Side-chain swaps in a minibinder against a bacterial putative pre-16S rRNA nuclease

The target, a putative pre-16S rRNA nuclease from bacteria, had this sequence: MRILSLDVGEKRIGMALSDALGIIAQQLDTLTRKNEESDFRLIKNILKEKEVAEIVVGFPLNMDGTAGPKAEEINRFVEKLRRQCDIPVKLWDERLTTRQADRLLREADVSRRKRKKLDDKLAAQLILQSYMDSVTANKDRDNV

The starting binder, 64 residues long, had this sequence: QKRPLTSAEYRLLREINRPLLHPAISFYFRVFDQDDGDDAQAKVDAFFDLYWEIMSNLIEMAQQ

This is the structural model for those sequences.
């Protein structure tokens, strides 16, 4: 089963797809948005072609945890997407990147001061990897 | 033909994934801090392709 992640922007949707076992994330080509009907049709084609079992959508909360206008737009997008498909669609807090990515950003120092834009594909990949790492960490705790 | 992985095999692959992905992300930020042209993007793409090839091969070998 594969997991699809989405980084929803105004003009573009960054996408990444997991391997069949949910271990690694591979970047996909960015979707250039046209209109909601066309955008959802393209996403649904990917769901079918790649046999996607779950969608994870980045949720851009403010650093203090409050939802701004972009987060509310993402909520509306996800509500509409859930009406288009039968598989789970989950929101994933973008502040919960992988520990390695967070450590790298701090160590580089440059990325914080130039933290304006991640590439859409990299952002979607980090969302997906963070989600998959979280699911595995919970399983490891349950098995101990 | 592919066989299912054990829990231990899943953990090992994730433990291998972490130290491979981390340098790729660090490389991404170092490259784009200096240069944002087509050459920079090509270097980053090649590095992530290498990461994907390594991990995909390890996953496939584990399923044999």
């Amino acid at each position: 089963m594969r997991i699809l992640s989405l980084d929803v922007g105004e003009k573009r949707i960054g996408m990444a797809l997991s391997d069949a076992l949910g271990i690694i994330a591979q970047q996909l080509d960015t979707l250039t948005r046209k209109n909601e009907e066309s955008d959802f049709r393209l996403i649904k084609n990917i769901l079918k072609e790649k046999e996607v079992a779950e969608i994870v959508v980045g949720f851009p909360l403010n650093m203090d945890g409050t939802a701004g206008p972009k987060a509310e737009e993402i909520n509306r997008f996800v509500e509409k997407l859930r009406r288009q498909c039968d598989i789970p669609v989950k929101l994933w807090d973008e502040r919960l990147t992988t520990r390695q990515a967070d450590r790298l950003l701090r160590e580089a120092d440059v990325s914080r001061r130039k933290r304006k834009k991640l590439d859409d594909k990299l952002a979607a990949q980090l969302i997906l990897q963070s989600y998959m790492d979280s699911v595995t960490a919970n399983k490891d705790r349950d098995n101990v | 033909q592919k066989r299912p992985l054990t829990s231990a095999e899943y953990r090992l692959l994730r433990e291998i994934n972490r130290p491979l992905l981390h340098p790729a992300i660090s490389f991404y930020f170092r490259v784009f801090d200096q240069d944002d042209g087509d050459d920079a993007q090509a270097k980053v793409d090649a590095f992530f392709d290498l990461y994907w090839e390594i991990m995909s091969n390890l996953i496939e070998m584990a399923q044999q």

The site combined a strand-and-loop stretch of the target, including the nonpolar Leu21, Ile23 and Ile24, with a helical surface bearing Leu104 and Leu122. Charged target residues such as Lys114, Asp119 and Asp140 also took part. The binder laid two helices across this site, the first reaching both regions and the second mainly covering the strand and loop. All structures and binding effects described here came from computational prediction, not from experiment.

The first variant combined D33L in the first helix with Q41F in the second, and was predicted to weaken binding greatly. Binder Asp33 had formed a salt bridge with target Lys114, while Gln41 had only grazed target Asp119 and Lys121. The variant could not be placed reliably on the target. Losing the charge pair was a plausible cause, although the new phenylalanine may also have contributed.

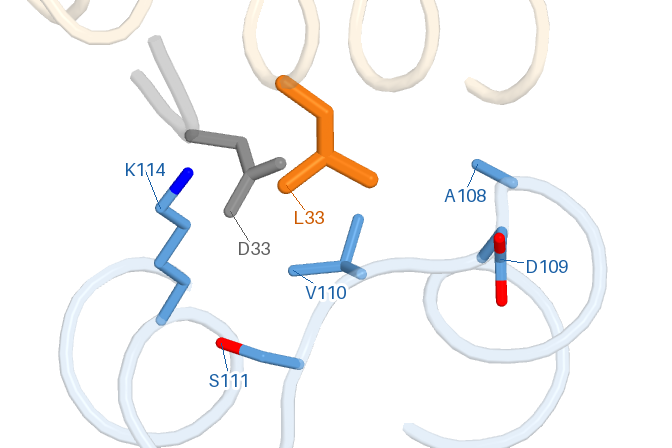
D33L is shown near target Asp109, Val110 and Lys114, with the old side chain gray, the new one orange and target residues blue. The close-ups each come from a single predicted structure, whose polar contacts are dashed; the description keeps to bonds found in a majority of the models.

The computed verdict on H22A, in the first helix, was improved binding. Binder His22 had rested against target Leu104, whereas alanine only brushed Leu104, Glu107 and Ala108, and binder Phe29 lost contact with target Leu105. A small side chain may have let the helix settle more comfortably, and alanine also favors helical structure. This became the best design so far.

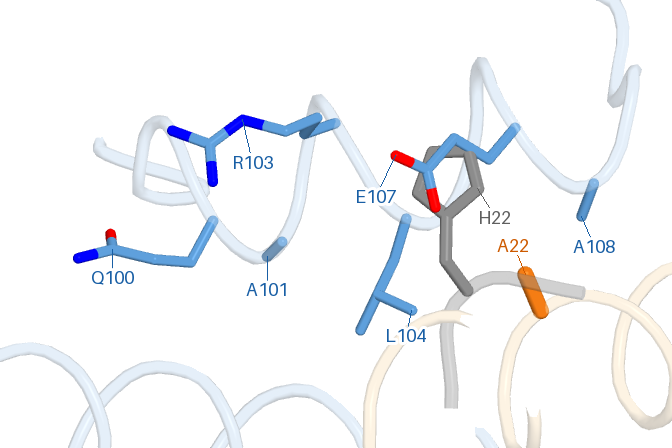
H22A is shown beside target Leu104, Glu107 and Ala108.

With F48Y and Y51S in the second helix, the predicted interaction was severely undermined. Binder Phe48 had lain against target Gln125, and Tyr51 had lightly touched target Ile24, Ala25, Gln125 and Gln129. No dependable bound structure emerged, so the effect of adding a hydroxyl to one ring could not be separated from that of removing the other ring.

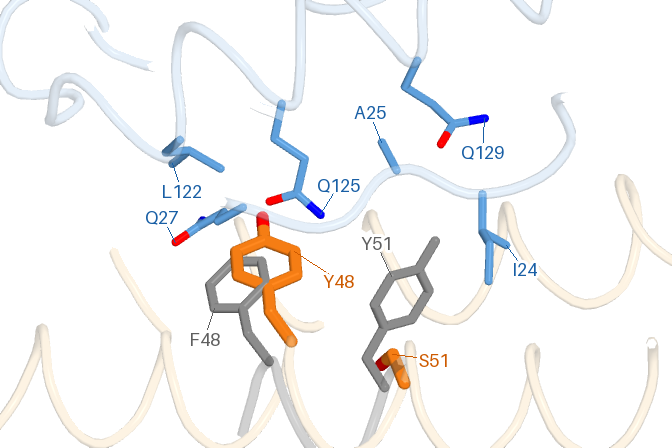
F48Y and Y51S are shown with target Ile24, Ala25, Leu122 and Gln125.

Pairing L21S with W52L was predicted to weaken binding sharply. The binder's Leu21 had contacted target Leu104, and its Trp52 had spread across target Asp19, Ile24, Ala25 and Gln26. Each helix thus gave up nonpolar surface, which may explain why the model found no convincing way to dock the variant.

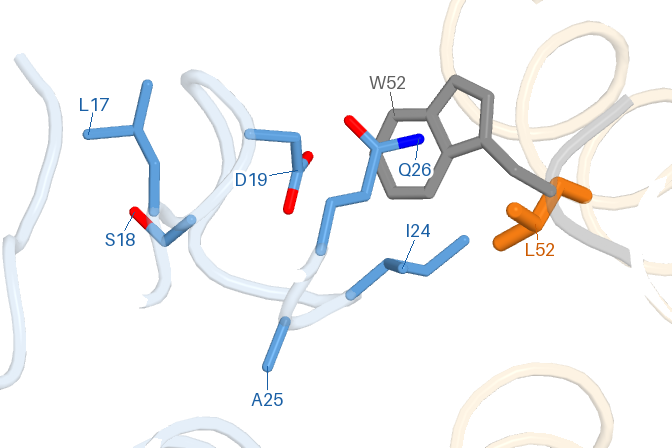
W52L is shown against target Asp19, Ile24, Ala25 and Gln26.

For Y10R and S26Q, both in the first helix, the modelled verdict was an improvement. Binder Tyr10 had leaned on target Ile23, while arginine reached target Asp140 and formed a salt bridge. Binder Ser7 also gained contact with Asp140. At position 26, glutamine preserved serine's packing and hydrogen bond to the backbone of target Ala108. The new charge pair offered a possible explanation, but neither swap was tested alone. Both were carried forward with H22A.

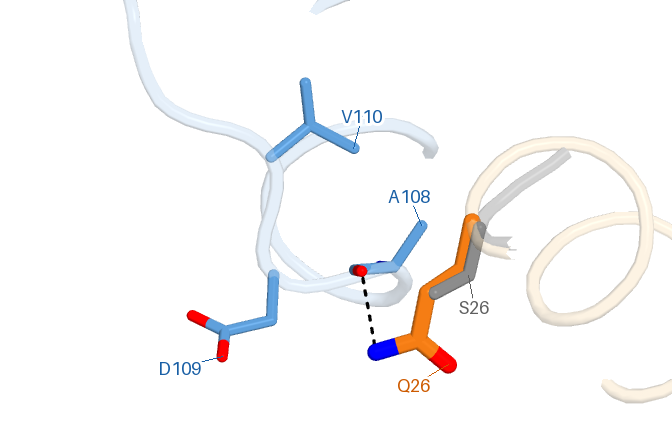
S26Q is shown beside target Ala108, Asp109 and Val110.

Owing to Y51L alone, the computed interaction was badly undermined. Leucine held none of the tyrosine's light contacts with target Ile24, Ala25, Gln125 and Gln129. Farther away, binder Arg11 replaced Arg14 in a salt bridge with target Asp140, and binder Arg18 left target Glu107. The faint direct contacts did not explain so large a loss; the ring may have helped to brace the binder's helices.

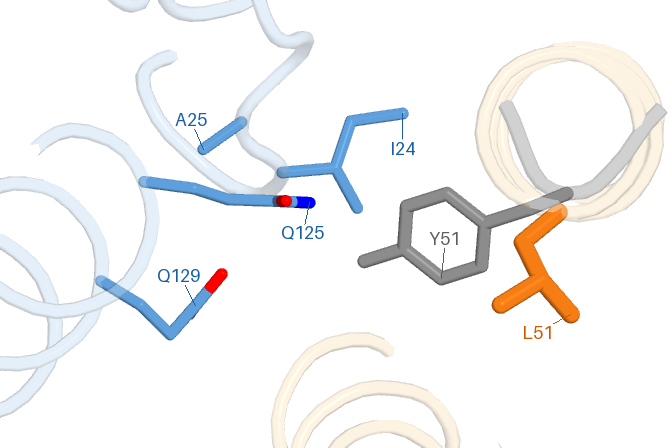
Y51L is shown with target Ile24, Ala25, Gln125 and Gln129.

The single swap F48H was predicted to weaken binding. In the best design so far, binder Phe48 packed against target Leu122 and Gln125. Histidine instead touched Gln27 and hydrogen-bonded to Gln125. The new bond apparently did not make up for replacing a hydrophobic ring with a smaller, polar one that is more costly to remove from water.

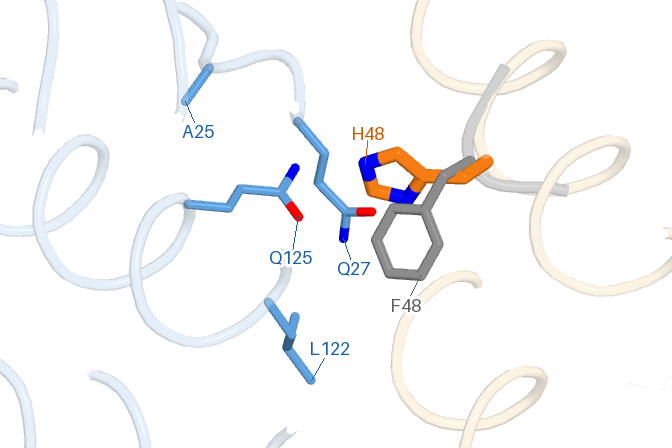
F48H is shown among target Gln27, Leu122 and Gln125.

The verdict on Q26Y with Y28F, in the first helix, was worse predicted binding. Binder Tyr26 found no lasting partner, giving up glutamine's hydrogen bond to the backbone of target Ala108. Phe28 still met target Leu122 but, lacking a hydroxyl, lost the bond to the backbone of Asp119. Each swap removed a polar link to a target loop, and either could have mattered.

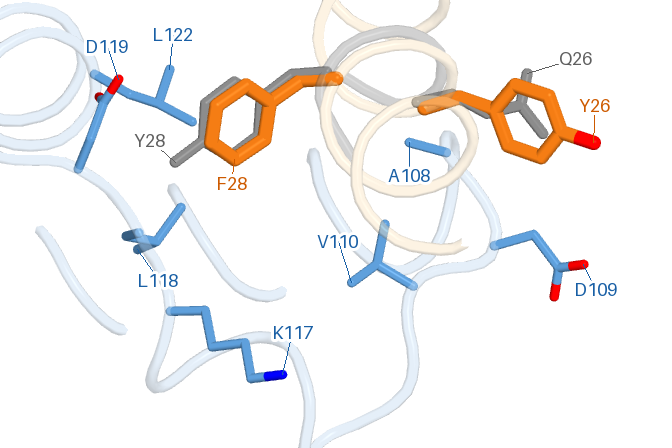
Q26Y and Y28F are shown with target Ala108, Asp119 and Leu122.

When R18K and D33W were made together in the first helix, the modelled interaction suffered heavily. Binder Arg18 had lain against target Glu107, close to the like-charged Arg103, and Asp33 had paired with target Lys114. The variant's position on the target was uncertain. Lysine conserved the charge at position 18, whereas tryptophan could form no salt bridge, so suspicion again fell on the loss of Asp33, without proof.

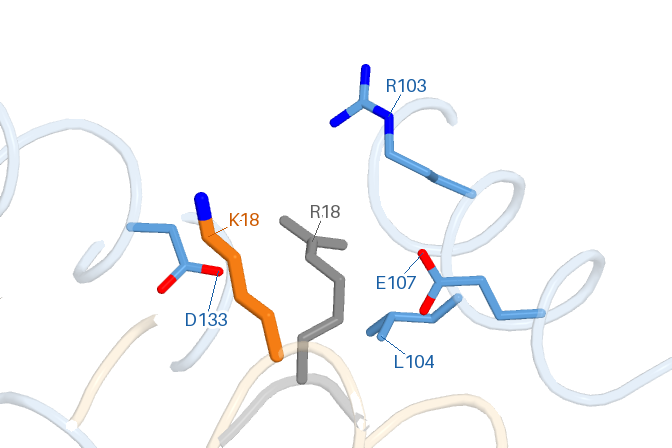
R18K is shown near target Arg103, Leu104 and Glu107, with the variant laid onto the earlier design's pose.

The swaps R14K and I59V, one in each helix, were predicted to weaken binding. Binder Arg14 had formed a salt bridge with target Asp140 and hydrogen bonds to Thr136 and the backbone of Gly22; lysine merely rested against Asp133 and Thr136. Binder Ile59 had covered target Leu21, Ile23 and Ile24, but the shorter valine reached only Leu21. Conserving charge and hydrophobicity seemed insufficient when reach and hydrogen-bonding capacity were reduced.

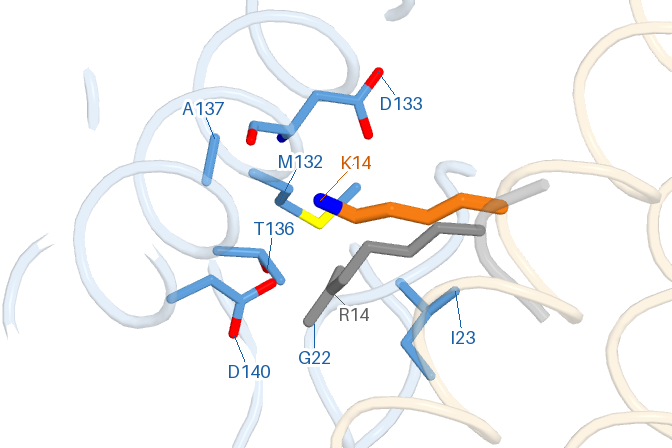
R14K is shown with target Gly22, Asp133, Thr136 and Asp140.

For Y51T with W52Q, the computed verdict was far worse binding. These neighbors in the second helix had both faced target Ile24 and Ala25, with Trp52 making much the firmer contact. With smaller polar residues in place of both rings, no trustworthy complex was obtained. The earlier Y51L result suggested that losing Tyr51 might have been enough by itself.

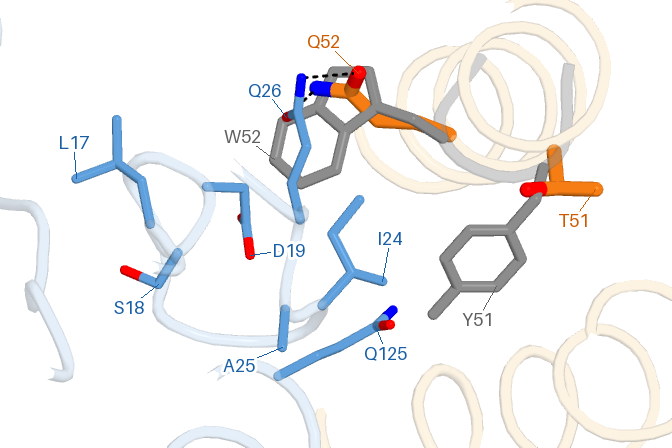
Y51T and W52Q are shown near target Asp19, Ile24, Ala25 and Gln26.

Under A22H and W52Y, the predicted interaction was essentially undisturbed. Binder position 22 exchanged contact with target Glu107 for Leu104. Tyr52 covered less than tryptophan had, retaining target Gln26, but added hydrogen bonds to Gln125 and the backbone of Gln27. Tyrosine therefore seemed a workable aromatic substitute, although the two swaps could have offset each other. Neither was kept.

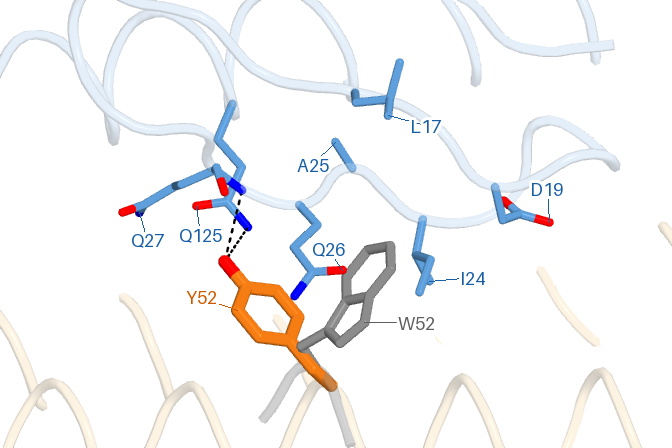
W52Y is shown with target Ile24, Gln26, Gln27 and Gln125.

The combination of Y28K and Q41H was predicted to strengthen binding. Binder Lys28 replaced tyrosine's hydrogen bond to the backbone of target Asp119 with a salt bridge to that residue, while still touching Leu122. Lysine can serve both roles because its charge sits at the end of a hydrocarbon chain. Binder His41 made no persistent target contact, which pointed toward position 28 without isolating it. Both swaps joined the best design so far.

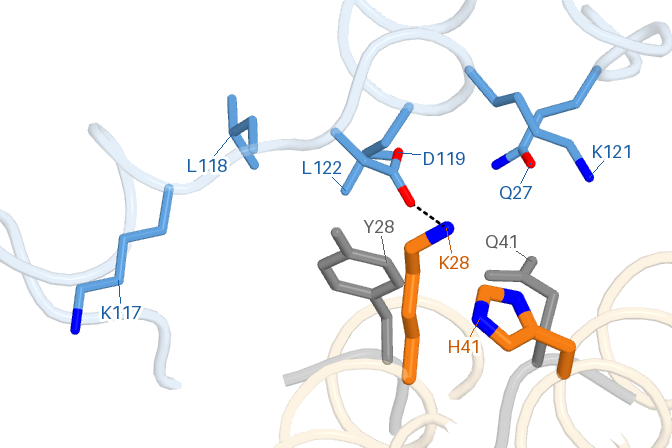
Y28K and Q41H are shown near target Asp119, Lys121 and Leu122.

The modelled verdict on I25K, in the first helix, was much weaker binding. Binder Ile25 had nestled among target Leu104, Ala108 and Leu122, and the lysine variant had no credible bound arrangement. This nonpolar patch probably offered nothing to compensate for burying a charge.

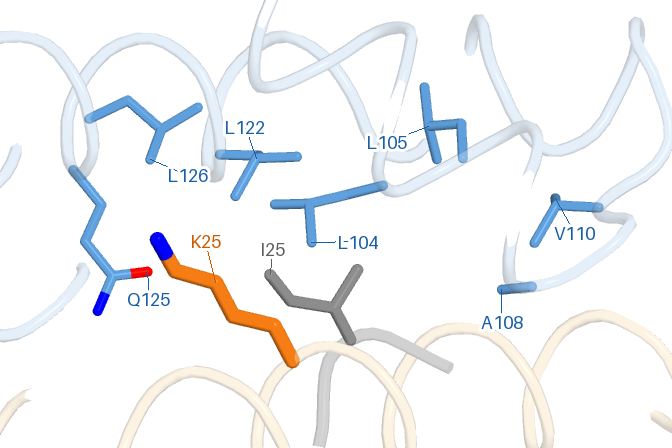
I25K is shown among target Leu104, Ala108 and Leu122.

After D38E, in the second helix, the computed interaction remained about the same. Neither aspartate nor the longer glutamate made steady contact with the target, and the charge was unchanged. The swap was not retained.

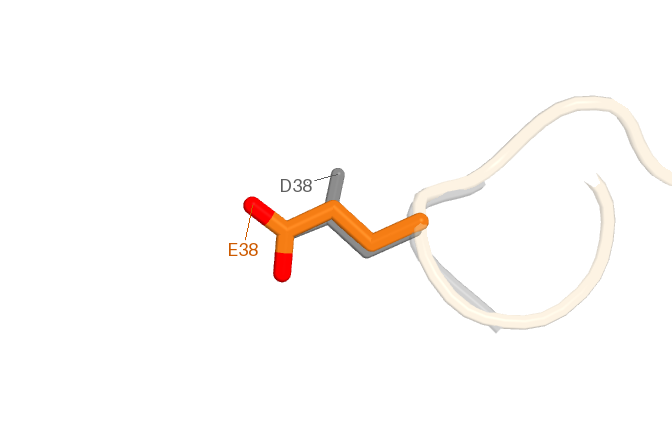
D38E is shown with no target residue close enough to be drawn.

Together, I25N and F29I in the first helix were predicted to weaken binding greatly. Binder Asn25 kept target Leu122 but lost Leu104 and Ala108. Phe29 had contacted target Val110, Lys114, Leu118 and Leu122, whereas isoleucine met Leu104, Leu105 and Leu122. Binder Arg18 also left target Arg103 and Glu107, suggesting that the helix shifted as its hydrophobic face was reduced.

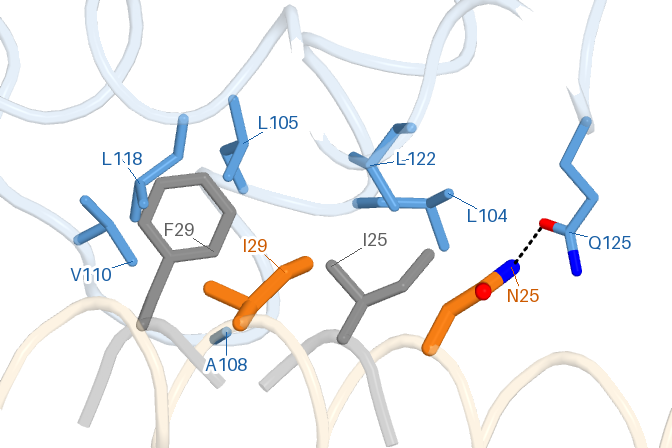
I25N and F29I are shown with target Leu104, Val110, Leu118 and Leu122.

For D38E with N57A, the verdict was steady predicted binding. Neither position in the second helix held a target contact before or after the change, consistent with their lying outside the interface. The best design so far stayed as it was.

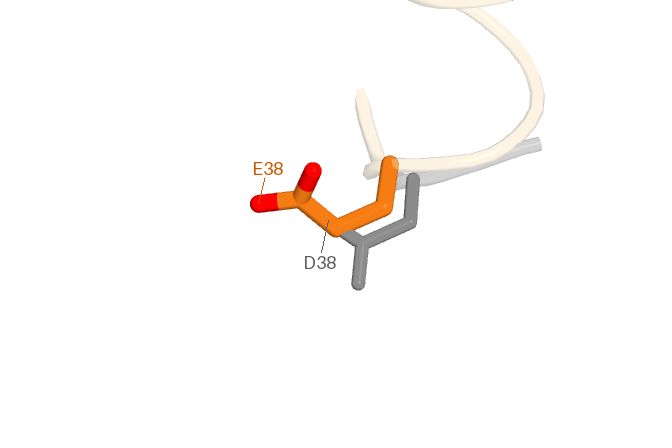
D38E is shown in this variant, without any target residue near enough to draw.

The best design overall carried Y10R, H22A, S26Q, Y28K and Q41H. It was predicted to bind far better than the starting design, with a confidently modelled interface. Its sequence was: QKRPLTSAERRLLREINRPLLAPAIQFKFRVFDQDDGDDAHAKVDAFFDLYWEIMSNLIEMAQQ

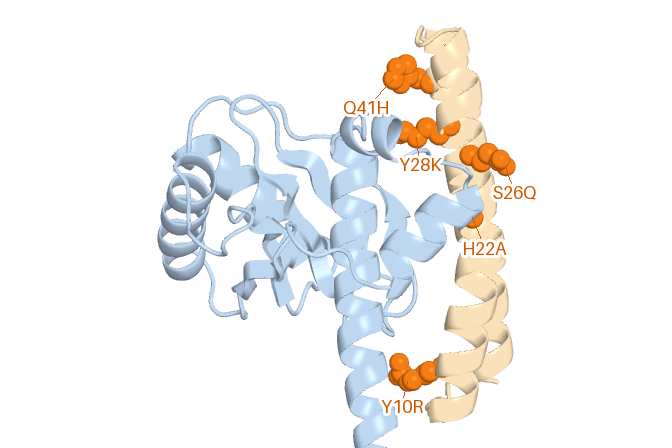
The whole final complex is shown with the target pale blue, the binder pale orange and the side chains that differ from the start as orange spheres.

The predictions favored a binder with a hydrophobic center. Binder Ile25 and Phe29 covered the target surface around Leu104, Val110 and Leu122, while Trp52, Met55 and Ile59 gathered around target Ile24. Position 52 appeared to need a large aromatic ring, phenylalanine outperformed histidine at 48, and Tyr51 mattered despite its sparse contacts. At position 22, the isolated comparison favored small alanine over histidine.

Around that center, the favored design matched charges, pairing binder Arg14, Arg18, Lys28, Asp33 and Asp45 with target Asp140, Glu107, Asp119, Lys114 and Lys121, respectively, although no swap tested any of these pairs alone. Binder Gln26 lay against target Ala108, and Arg10 ended up hydrogen-bonded to the backbone of target Leu21, so its earlier salt bridge was not a fixed feature. The swaps at positions 38 and 57 made little difference. Above all, the predictions argued against putting a polar or charged residue at 25, removing the rings at 51 and 52, or trading the acid at 33 for a hydrophobic side chain.